Client: The target is the peptidase S24/S26A/S26B/S26C domain-containing protein from Hydrocarboniphaga effusa.

Target sequence: MDDVGISAIDIDRQLVRFPSRTFVAQIEGESMIEAGLLDKDFVVAERESHCRHGDIVVALVDGSVTVKYLRDENGEVFLRPANKAHTDIRPKRELQILGLVVGSFRKMV

Starting nanobody: DVQLVESGGGLVQPGGSLRLSCAASESLFSINVVAWYRQGPGEQRELVAVIASDGSTSYADSVKGRFTISRDNAKNMVYLLMSNLRPEDTAVYYCNRGNINPWGQGTQVTVSS

Computed backbone of the complex, before any changes:
Amino acid sequence: MDDVGISAIDIDRQLVRFPSRTFVAQIEGESMIEAGLLDKDFVVAERESHCRHGDIVVALVDGSVTVKYLRDENGEVFLRPANKAHTDIRPKRELQILGLVVGSFRKMV
Amino acid sequence: DVQLVESGGGLVQPGGSLRLSCAASESLFSINVVAWYRQGPGEQRELVAVIASDGSTSYADSVKGRFTISRDNAKNMVYLLMSNLRPEDTAVYYCNRGNINPWGQGTQVTVSS
């Protein structure tokens, strides 16, 4: 028995369900730290129309791309950080969900 | 529970026009953004046009100058006026609050058939 058995794991098979509509984005900043997503982390996202309240999404909002919780409350759709020091983003001109975040990874070196 | 219902599609010749309607089940005053999307056979759904509560608009490059999105908050309606239609505009058209569930049934637009 290996003390620390390291098997080759194909990251594509673990994280990528739909290669043709999956993309990777890099986190900048601390707005999602309470969800375990740190600065410089990578998220794996799927381009799909099926995102719901409570999902973590990559979204275009008022000209900026961001990673946040999707909220749908009382007819209003907005984005919520996972960080109490940050405030909700309520779209004023545009909102488009670019992808559902299905996983993340972090480089240690 | 917000529902958006699409209507106004149909068969039209190239160069023709149609106006699509998107009826909201709740007041548009509480809905920040409404967008039109379209999906051709075997294709992914794509963004066509966006209108915000302040009336600002944006369009996909493929429809700029031909399509106009507008909203009538008093009637809880969003419209897509499509002019100079081309065969490649053939698709099911949907309105949505930003690519978010639930989606409506859509309305079929068919150009040149």
């Amino acid at each position: 028995m290996d003390d620390v058995g390291i098997s080759a794991i194909d990251i594509d098979r673990q994280l990528v369900r739909f290669p043709s509509r999956t993309f990777v984005a890099q986190i900048e900043g601390e707005s999602m730290i309470e969800a375990g997503l740190l600065d410089k982390d990578f998220v794996v996202a799927e381009r799909e129309s099926h995102c719901r309240h409570g999902d973590i999404v990559v979204a275009l909002v008022d000209g900026s791309v961001t990673v946040k919780y999707l909220r749908d409350e009382n007819g209003e759709v907005f984005l919520r950080p996972a960080n109490k020091a940050h405030t909700d983003i309520r779209p004023k001109r545009e909102l488009q969900i670019l992808g559902l975040v299905v996983g993340s990874f972090r480089k240690m070196v | 529970d917000v529902q958006l219902v699409e209507s106004g599609g149909g068969l039209v010749q190239p160069g023709g026009s149609l106006r699509l309607s998107c009826a909201a089940s709740e007041s548009l005053f509480s809905i920040n953004v409404v967008a039109w999307y379209r999906q051709g056979p075997g294709e992914q759904r794509e963004l066509v046009a966006v209108i915000a509560s302040d009336g600002s608009t944006s369009y996909a490059d493929s429809v700029k100058g031909r399509f106009t999105i507008s909203r009538d908050n008093a009637k809880n309606m969003v419209y897509l006026l499509m002019s100079n239609l081309r065969p490649e505009d053939t698709a099911v058209y949907y309105c949505n609050r930003g690519n978010i569930n639930p989606w409506g049934q859509g309305t079929q637009v068919t150009v040149s058939s």

Consultant: However plausible they look, the structures and binding effects here are computed, not measured.

Client: Numbering each chain sequentially, what does R97K in the binder's CDR3 do?

Consultant: The starting design has no reliable placement on the target, so Arg97 has no contacts to cite. Predicted affinity falls. Lysine keeps the positive charge, but this variant cannot be placed reliably either, leaving the cause unknown.

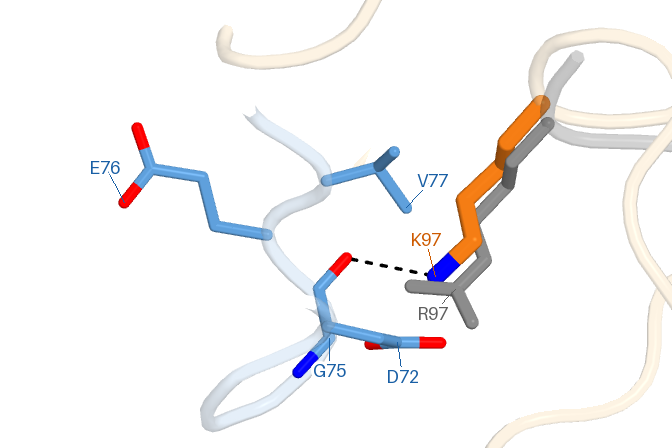
R97K near target Asp72, Gly75, Glu76 and Val77, with the old side chain gray, the new one orange and target residues blue. Throughout, dashed lines are the polar contacts of just the one model drawn; the text follows the consensus of the predictions, so the two can differ.

Client: And R97N, at the same position?

Consultant: That swap is computed to be unfavorable too. The pose stays uncertain, though losses with both lysine and the shorter, neutral asparagine suggest something specific to arginine is useful.

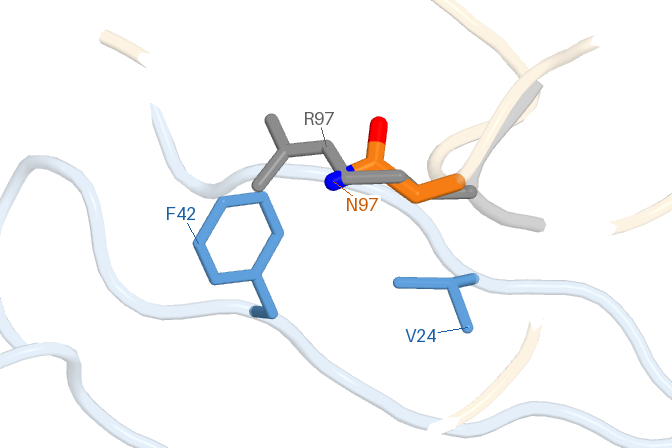
R97N near target Val24 and Phe42, with the old binder overlaid on the new pose.

Client: What about N99V, further along CDR3?

Consultant: Asn99's partners are unknown, and the predicted effect of replacing it is negative. Valine is branched and nonpolar, but without a trustworthy complex I can't say which property matters.

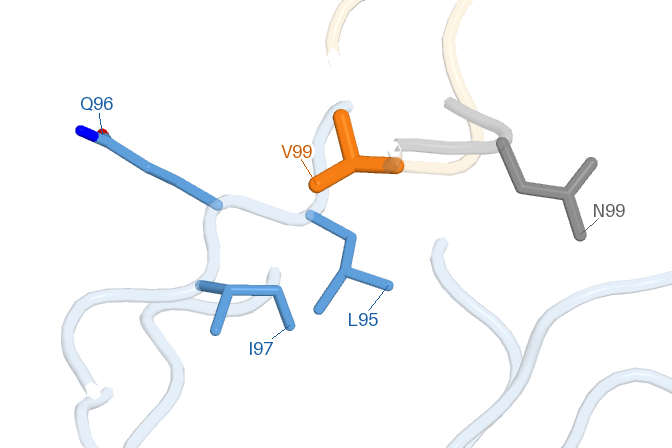
N99V near target Leu95, Gln96 and Ile97, with the old binder overlaid on the new pose.

Client: S56R puts a long, positive side chain in CDR2. How does it fare?

Consultant: Ser56 has no established contacts, and predicted affinity falls with arginine there. No dependable pose emerges to explain why.

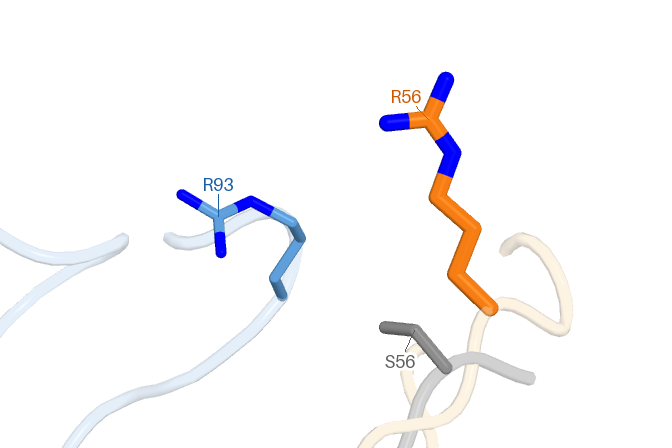
S56R beside target Arg93.

Client: Suppose all three loops change, with N32R+A52F+N101W?

Consultant: None of the original residues, in CDR1, CDR2 and CDR3 respectively, has a known partner. The combination is computed to be unfavorable. Each swap adds bulk, but the placement remains doubtful and none can be blamed alone.

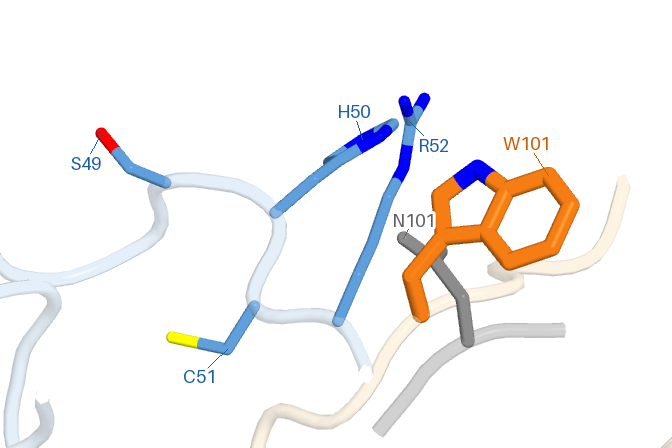
The N101W swap beside target Ser49, His50, Cys51 and Arg52.

Client: What does A52E do by itself?

Consultant: It replaces a small CDR2 residue of uncertain surroundings with an acid, and the predicted effect is negative. Size or charge could be responsible; the model is too unsure to tell.

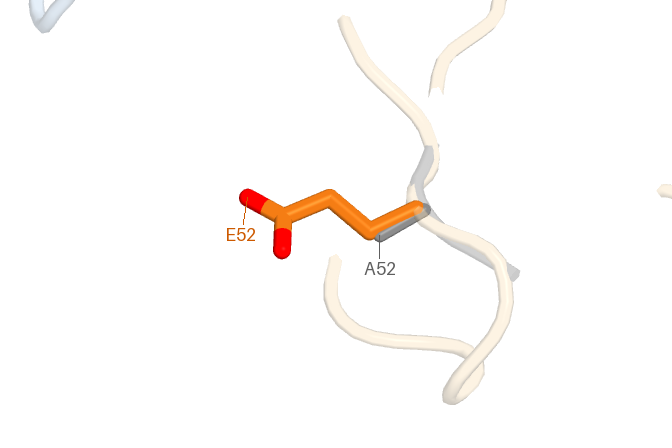
A52E with the old binder overlaid on the new pose and no target residue near enough to draw.

Client: And an acid in CDR3, N99D?

Consultant: Predicted affinity falls relative to the start, again without a settled pose. Aspartate is about the size of asparagine, so added bulk is an unlikely explanation.

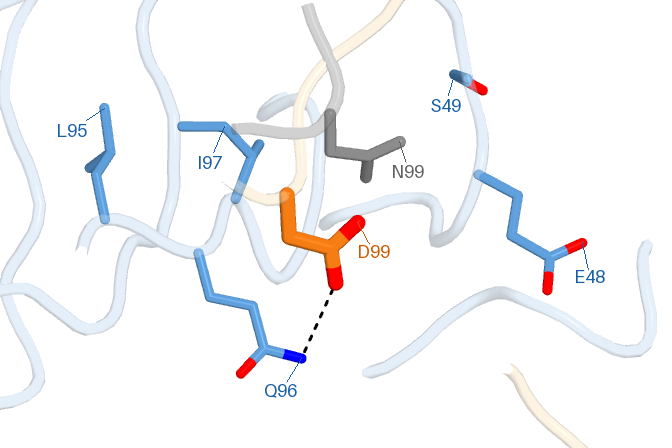
N99D with target Glu48, Ser49, Leu95, Gln96 and Ile97.

Client: How about R97H?

Consultant: This is computed to be unfavorable, so the start remains the running best. There are no reliable contacts to interpret, but lysine, asparagine and histidine all lack arginine's reach and its flat, hydrogen-bonding guanidinium group, which may be what the position needs.

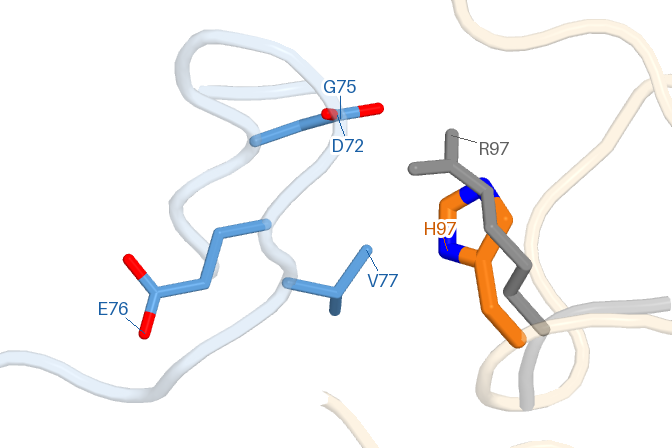
R97H with target Asp72, Gly75, Glu76 and Val77.

Client: What happens with N32R+V33I+N99G, two swaps in CDR1 and one in CDR3?

Consultant: The old residues have no assignable contacts. Predicted affinity rises, and this variant becomes the running best, carrying all three swaps forward. It also has a credible pose. Binder Arg32 lies against target Glu76 and forms a salt bridge with it, Ile33 rests on target Arg93, and Gly99 grazes target Cys51 and Ile97. Charge pairing, extra nonpolar surface and a closer approach by CDR3 could each contribute, but their effects aren't separated here.

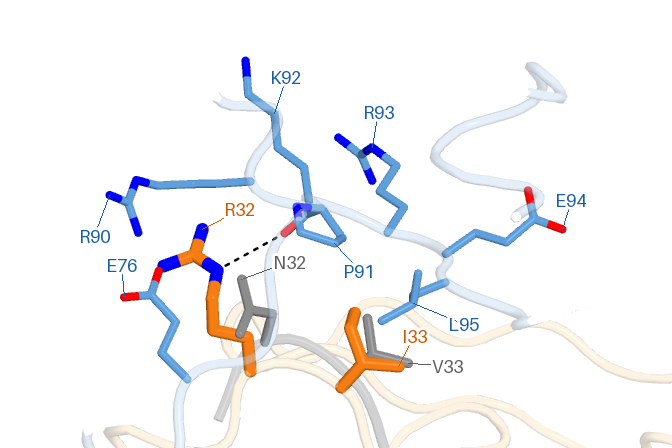
V33I and N32R with target Glu76 and the stretch from Arg90 to Leu95.

Client: From there, what about S30Y+G98S+G99N?

Consultant: In CDR1, Ser30 lightly touches target Asn74, Gly75 and Glu76. In CDR3, Gly98 makes a backbone-to-backbone hydrogen bond with target Ile97, next to Gly99's glancing contacts. The predicted effect is strongly negative, and the pose becomes unreliable. Adding side chains to both glycines may disrupt the backbone pairing, although the tyrosine could also be at fault.

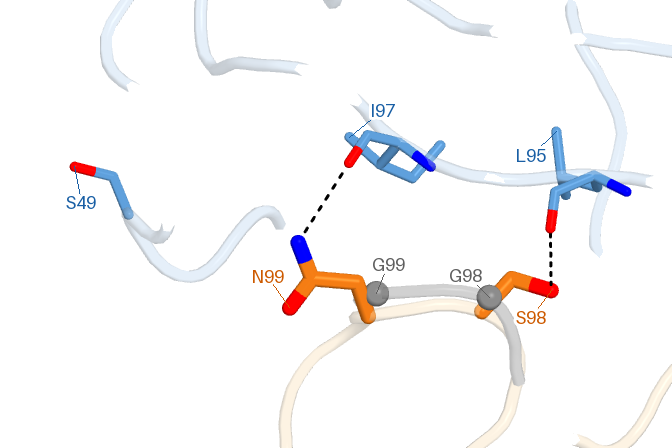
G98S and G99N with target Ser49, Leu95 and Ile97.

Client: And S30K+V50E+I100F?

Consultant: Besides Ser30, this changes Val50 in CDR2, which brushes target Arg93, and Ile100 in CDR3, which nestles against target Leu70, Val77 and Ile97. Predicted affinity falls sharply, with no convincing placement left. Phenylalanine may fit that hydrophobic patch poorly, but either new charge might matter as much.

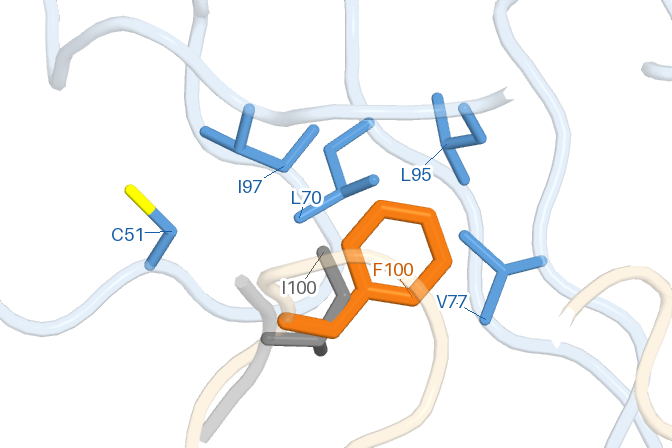
I100F with target Cys51, Leu70, Val77, Leu95 and Ile97, the variant overlaid on the earlier design's pose.

Client: What if D54N removes a negative charge from CDR2?

Consultant: Asp54 makes only faint contact with target Lys92 and Arg93. Predicted affinity is essentially unchanged, so the running best keeps aspartate. Asn54 hydrogen-bonds to the backbone of target Lys92. Elsewhere, binder Arg32 meets target Arg90, Ile33 meets target Leu95, and Arg45's backbone bonds to target Glu48. Those gains may be offset by lost attraction to a positive patch; more contacts need not mean stronger predicted binding.

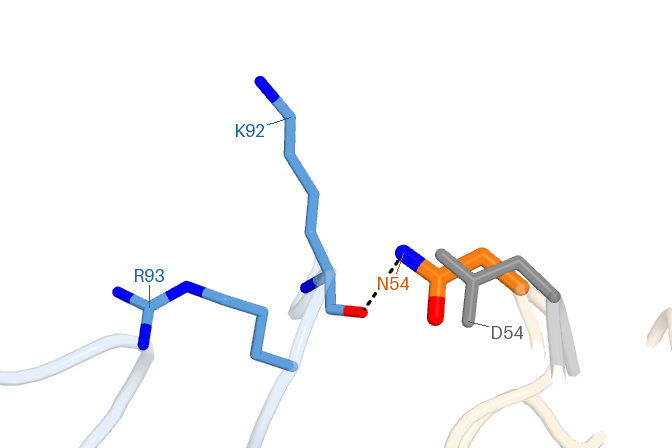
D54N beside target Lys92 and Arg93.

Client: What does G98S do alone?

Consultant: Gly98 supplies that backbone hydrogen bond to target Ile97. The swap is computed to be highly unfavorable, and the binder no longer has a clear position. The pairing probably needs glycine's small size or its unusual backbone angles. This swap could by itself account for the loss with S30Y+G98S+G99N, though that doesn't clear the other two.

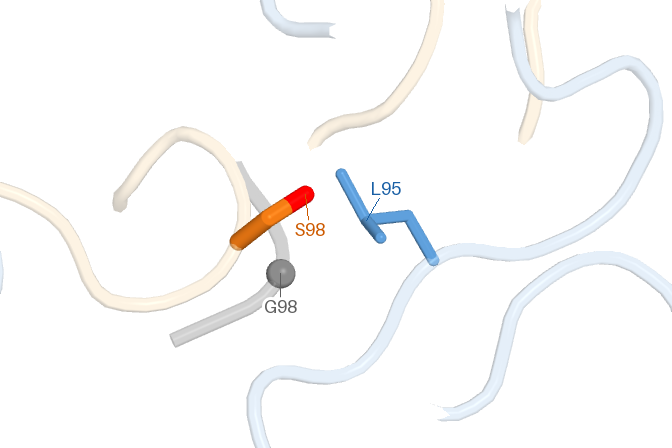
G98S beside target Leu95.

Client: How does A52V turn out?

Consultant: Ala52 just reaches target Lys92 and Arg93. With valine, predicted affinity falls steeply and the pose becomes uncertain. A light contact may still leave little spare room. That would fit the earlier losses with glutamate and, in combination, phenylalanine, though both come from the poorly placed starting design.

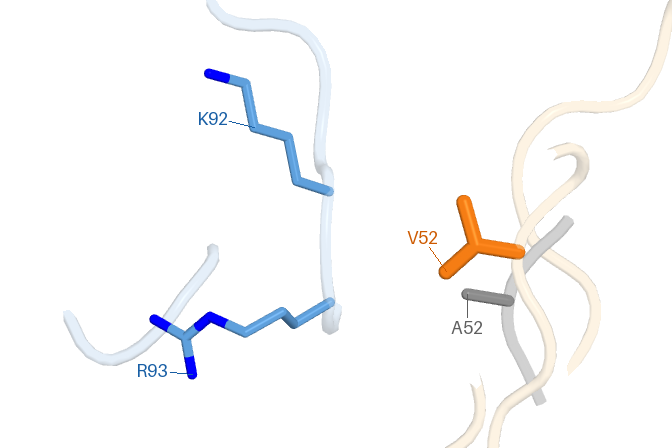
A52V beside target Lys92 and Arg93.

Client: And S30L, back in CDR1?

Consultant: Ser30 skims target Asn74, Gly75 and Glu76. The predicted effect is positive, and Leu30 joins the running best. It presses against target Gly75, plausibly because a nonpolar side chain can cover the backbone that glycine leaves exposed. The gain comes even though binder Arg32 loses its packing against target Glu76 and sits near the like-charged target Arg90. Tyrosine and lysine appear here only alongside other swaps, so they make no clean comparison.

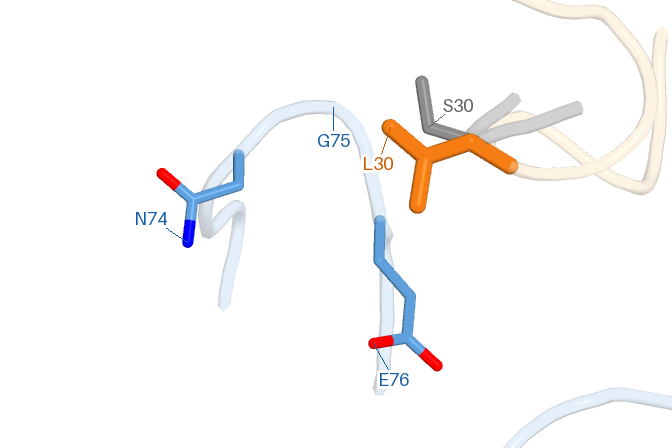
S30L with target Asn74, Gly75 and Glu76.

Client: What about restoring the original residue with R32N?

Consultant: Arg32 has both a salt bridge to target Glu76 and that possible repulsion from target Arg90. Reverting is computed to be unfavorable, so arginine stays. Asn32 lies against target Glu76 and hydrogen-bonds to the backbone of target Val77, but the salt bridge disappears, as does binder Ile33's packing against target Arg93. This isolates a benefit from Arg32, and suggests its charge pair outweighs the nearby repulsion.

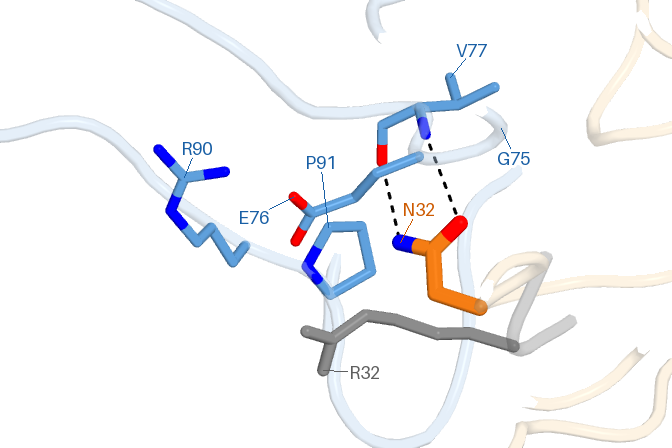
R32N with target Gly75, Glu76, Val77, Arg90 and Pro91.

Client: How does N101W in CDR3 fare as a single swap?

Consultant: Asn101 sits against target His50 and Cys51, hydrogen-bonding to His50 and to the Cys51 backbone. Predicted affinity rises sharply, making this the running best. Trp101 keeps a hydrogen bond to His50 and the backbone pairing with Cys51, gives up the other Cys51 contacts, and packs against target His50 and Arg52. A broad aromatic ring suits the flat groups of histidine and arginine, which likely explains the gain.

Elsewhere, binder Arg32 regains its packing with target Glu76 and is no longer close to target Arg90, while Ile100 trades target Ile97 for Asp72. The same swap is part of the unfavorable N32R+A52F+N101W, so a losing combination can contain a useful change.

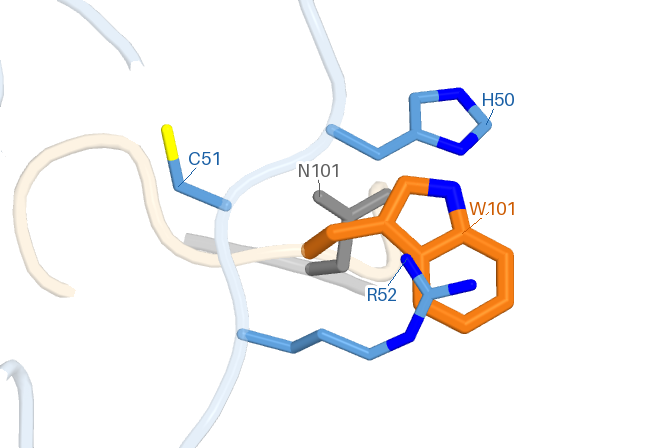
N101W with target His50, Cys51 and Arg52.

Client: And another tryptophan nearby, G99W?

Consultant: Gly99 has only slight contact with target Cys51 and Ile97. The predicted effect is large and negative, and no reliable pose remains. The ring probably crowds the neighboring backbone pairing. Valine and aspartate also fare poorly here in the starting design, consistent with a preference for glycine.

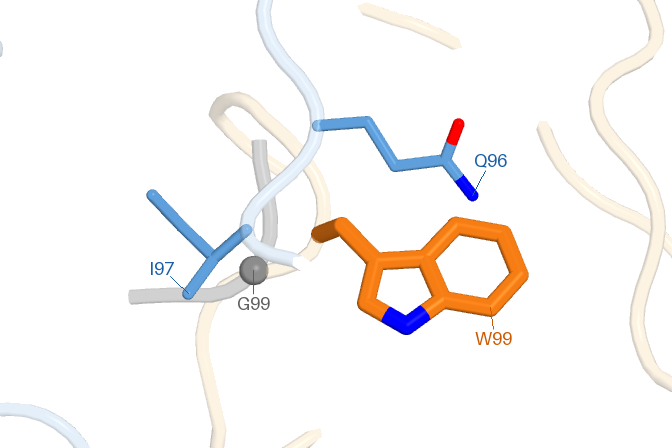
G99W beside target Gln96 and Ile97.

Client: Which design is best overall?

Consultant: The one carrying S30L+N32R+V33I+N99G+N101W. Its predicted affinity is far above the start's, and its interface is modelled with confidence.

Final sequence: DVQLVESGGGLVQPGGSLRLSCAASESLFLIRIVAWYRQGPGEQRELVAVIASDGSTSYADSVKGRFTISRDNAKNMVYLLMSNLRPEDTAVYYCNRGGIWPWGQGTQVTVSS

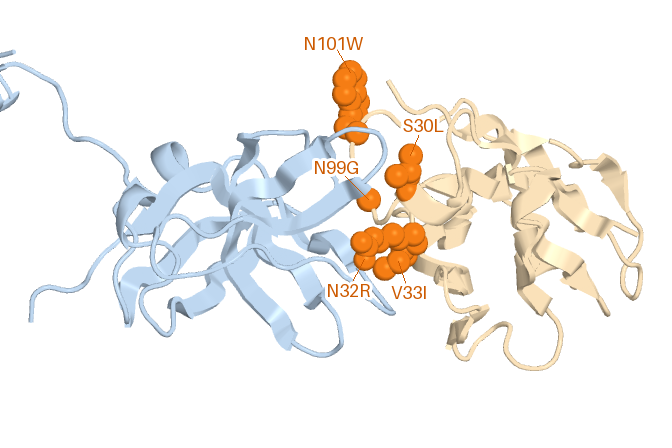
The whole final complex, with the target pale blue, the binder pale orange and side chains that differ from the start as orange spheres.

Client: So what does this target want from a binder?

Consultant: The predictions favor a CDR3 that comes close enough to pair backbones, Gly98 with target Ile97 and Trp101 with target Cys51. That appears to call for glycine at 98, and probably 99, plus a large aromatic at 101 against target His50 and Arg52. Aliphatic Ile100 covers target Leu70, Asp72 and Val77. Binder Arg97 forms a salt bridge with target Asp72, hydrogen-bonds to the backbone of target Gly75 and rests on target Val77, which may explain why its replacements are unfavorable.

In CDR1, they favor arginine at 32 facing target Glu76, and leucine at 30, although its packing is not evident in the final model. Ile33 lies against target Pro91, Arg93 and Glu94, but its own contribution is never isolated. In CDR2, small Ala52 fits against target Arg93. The framework adds contacts too: Val2 with target Gly75, Gln44 with target Arg47 and Glu48, Arg45's backbone with target Glu48, and Leu47 with target Gln96.

The predictions argue against enlarging binder positions 52, 98 or 99, replacing Arg32 or Arg97, and putting arginine at 56. Glutamate at 50 and phenylalanine at 100 are suspect, but only from a combined variant.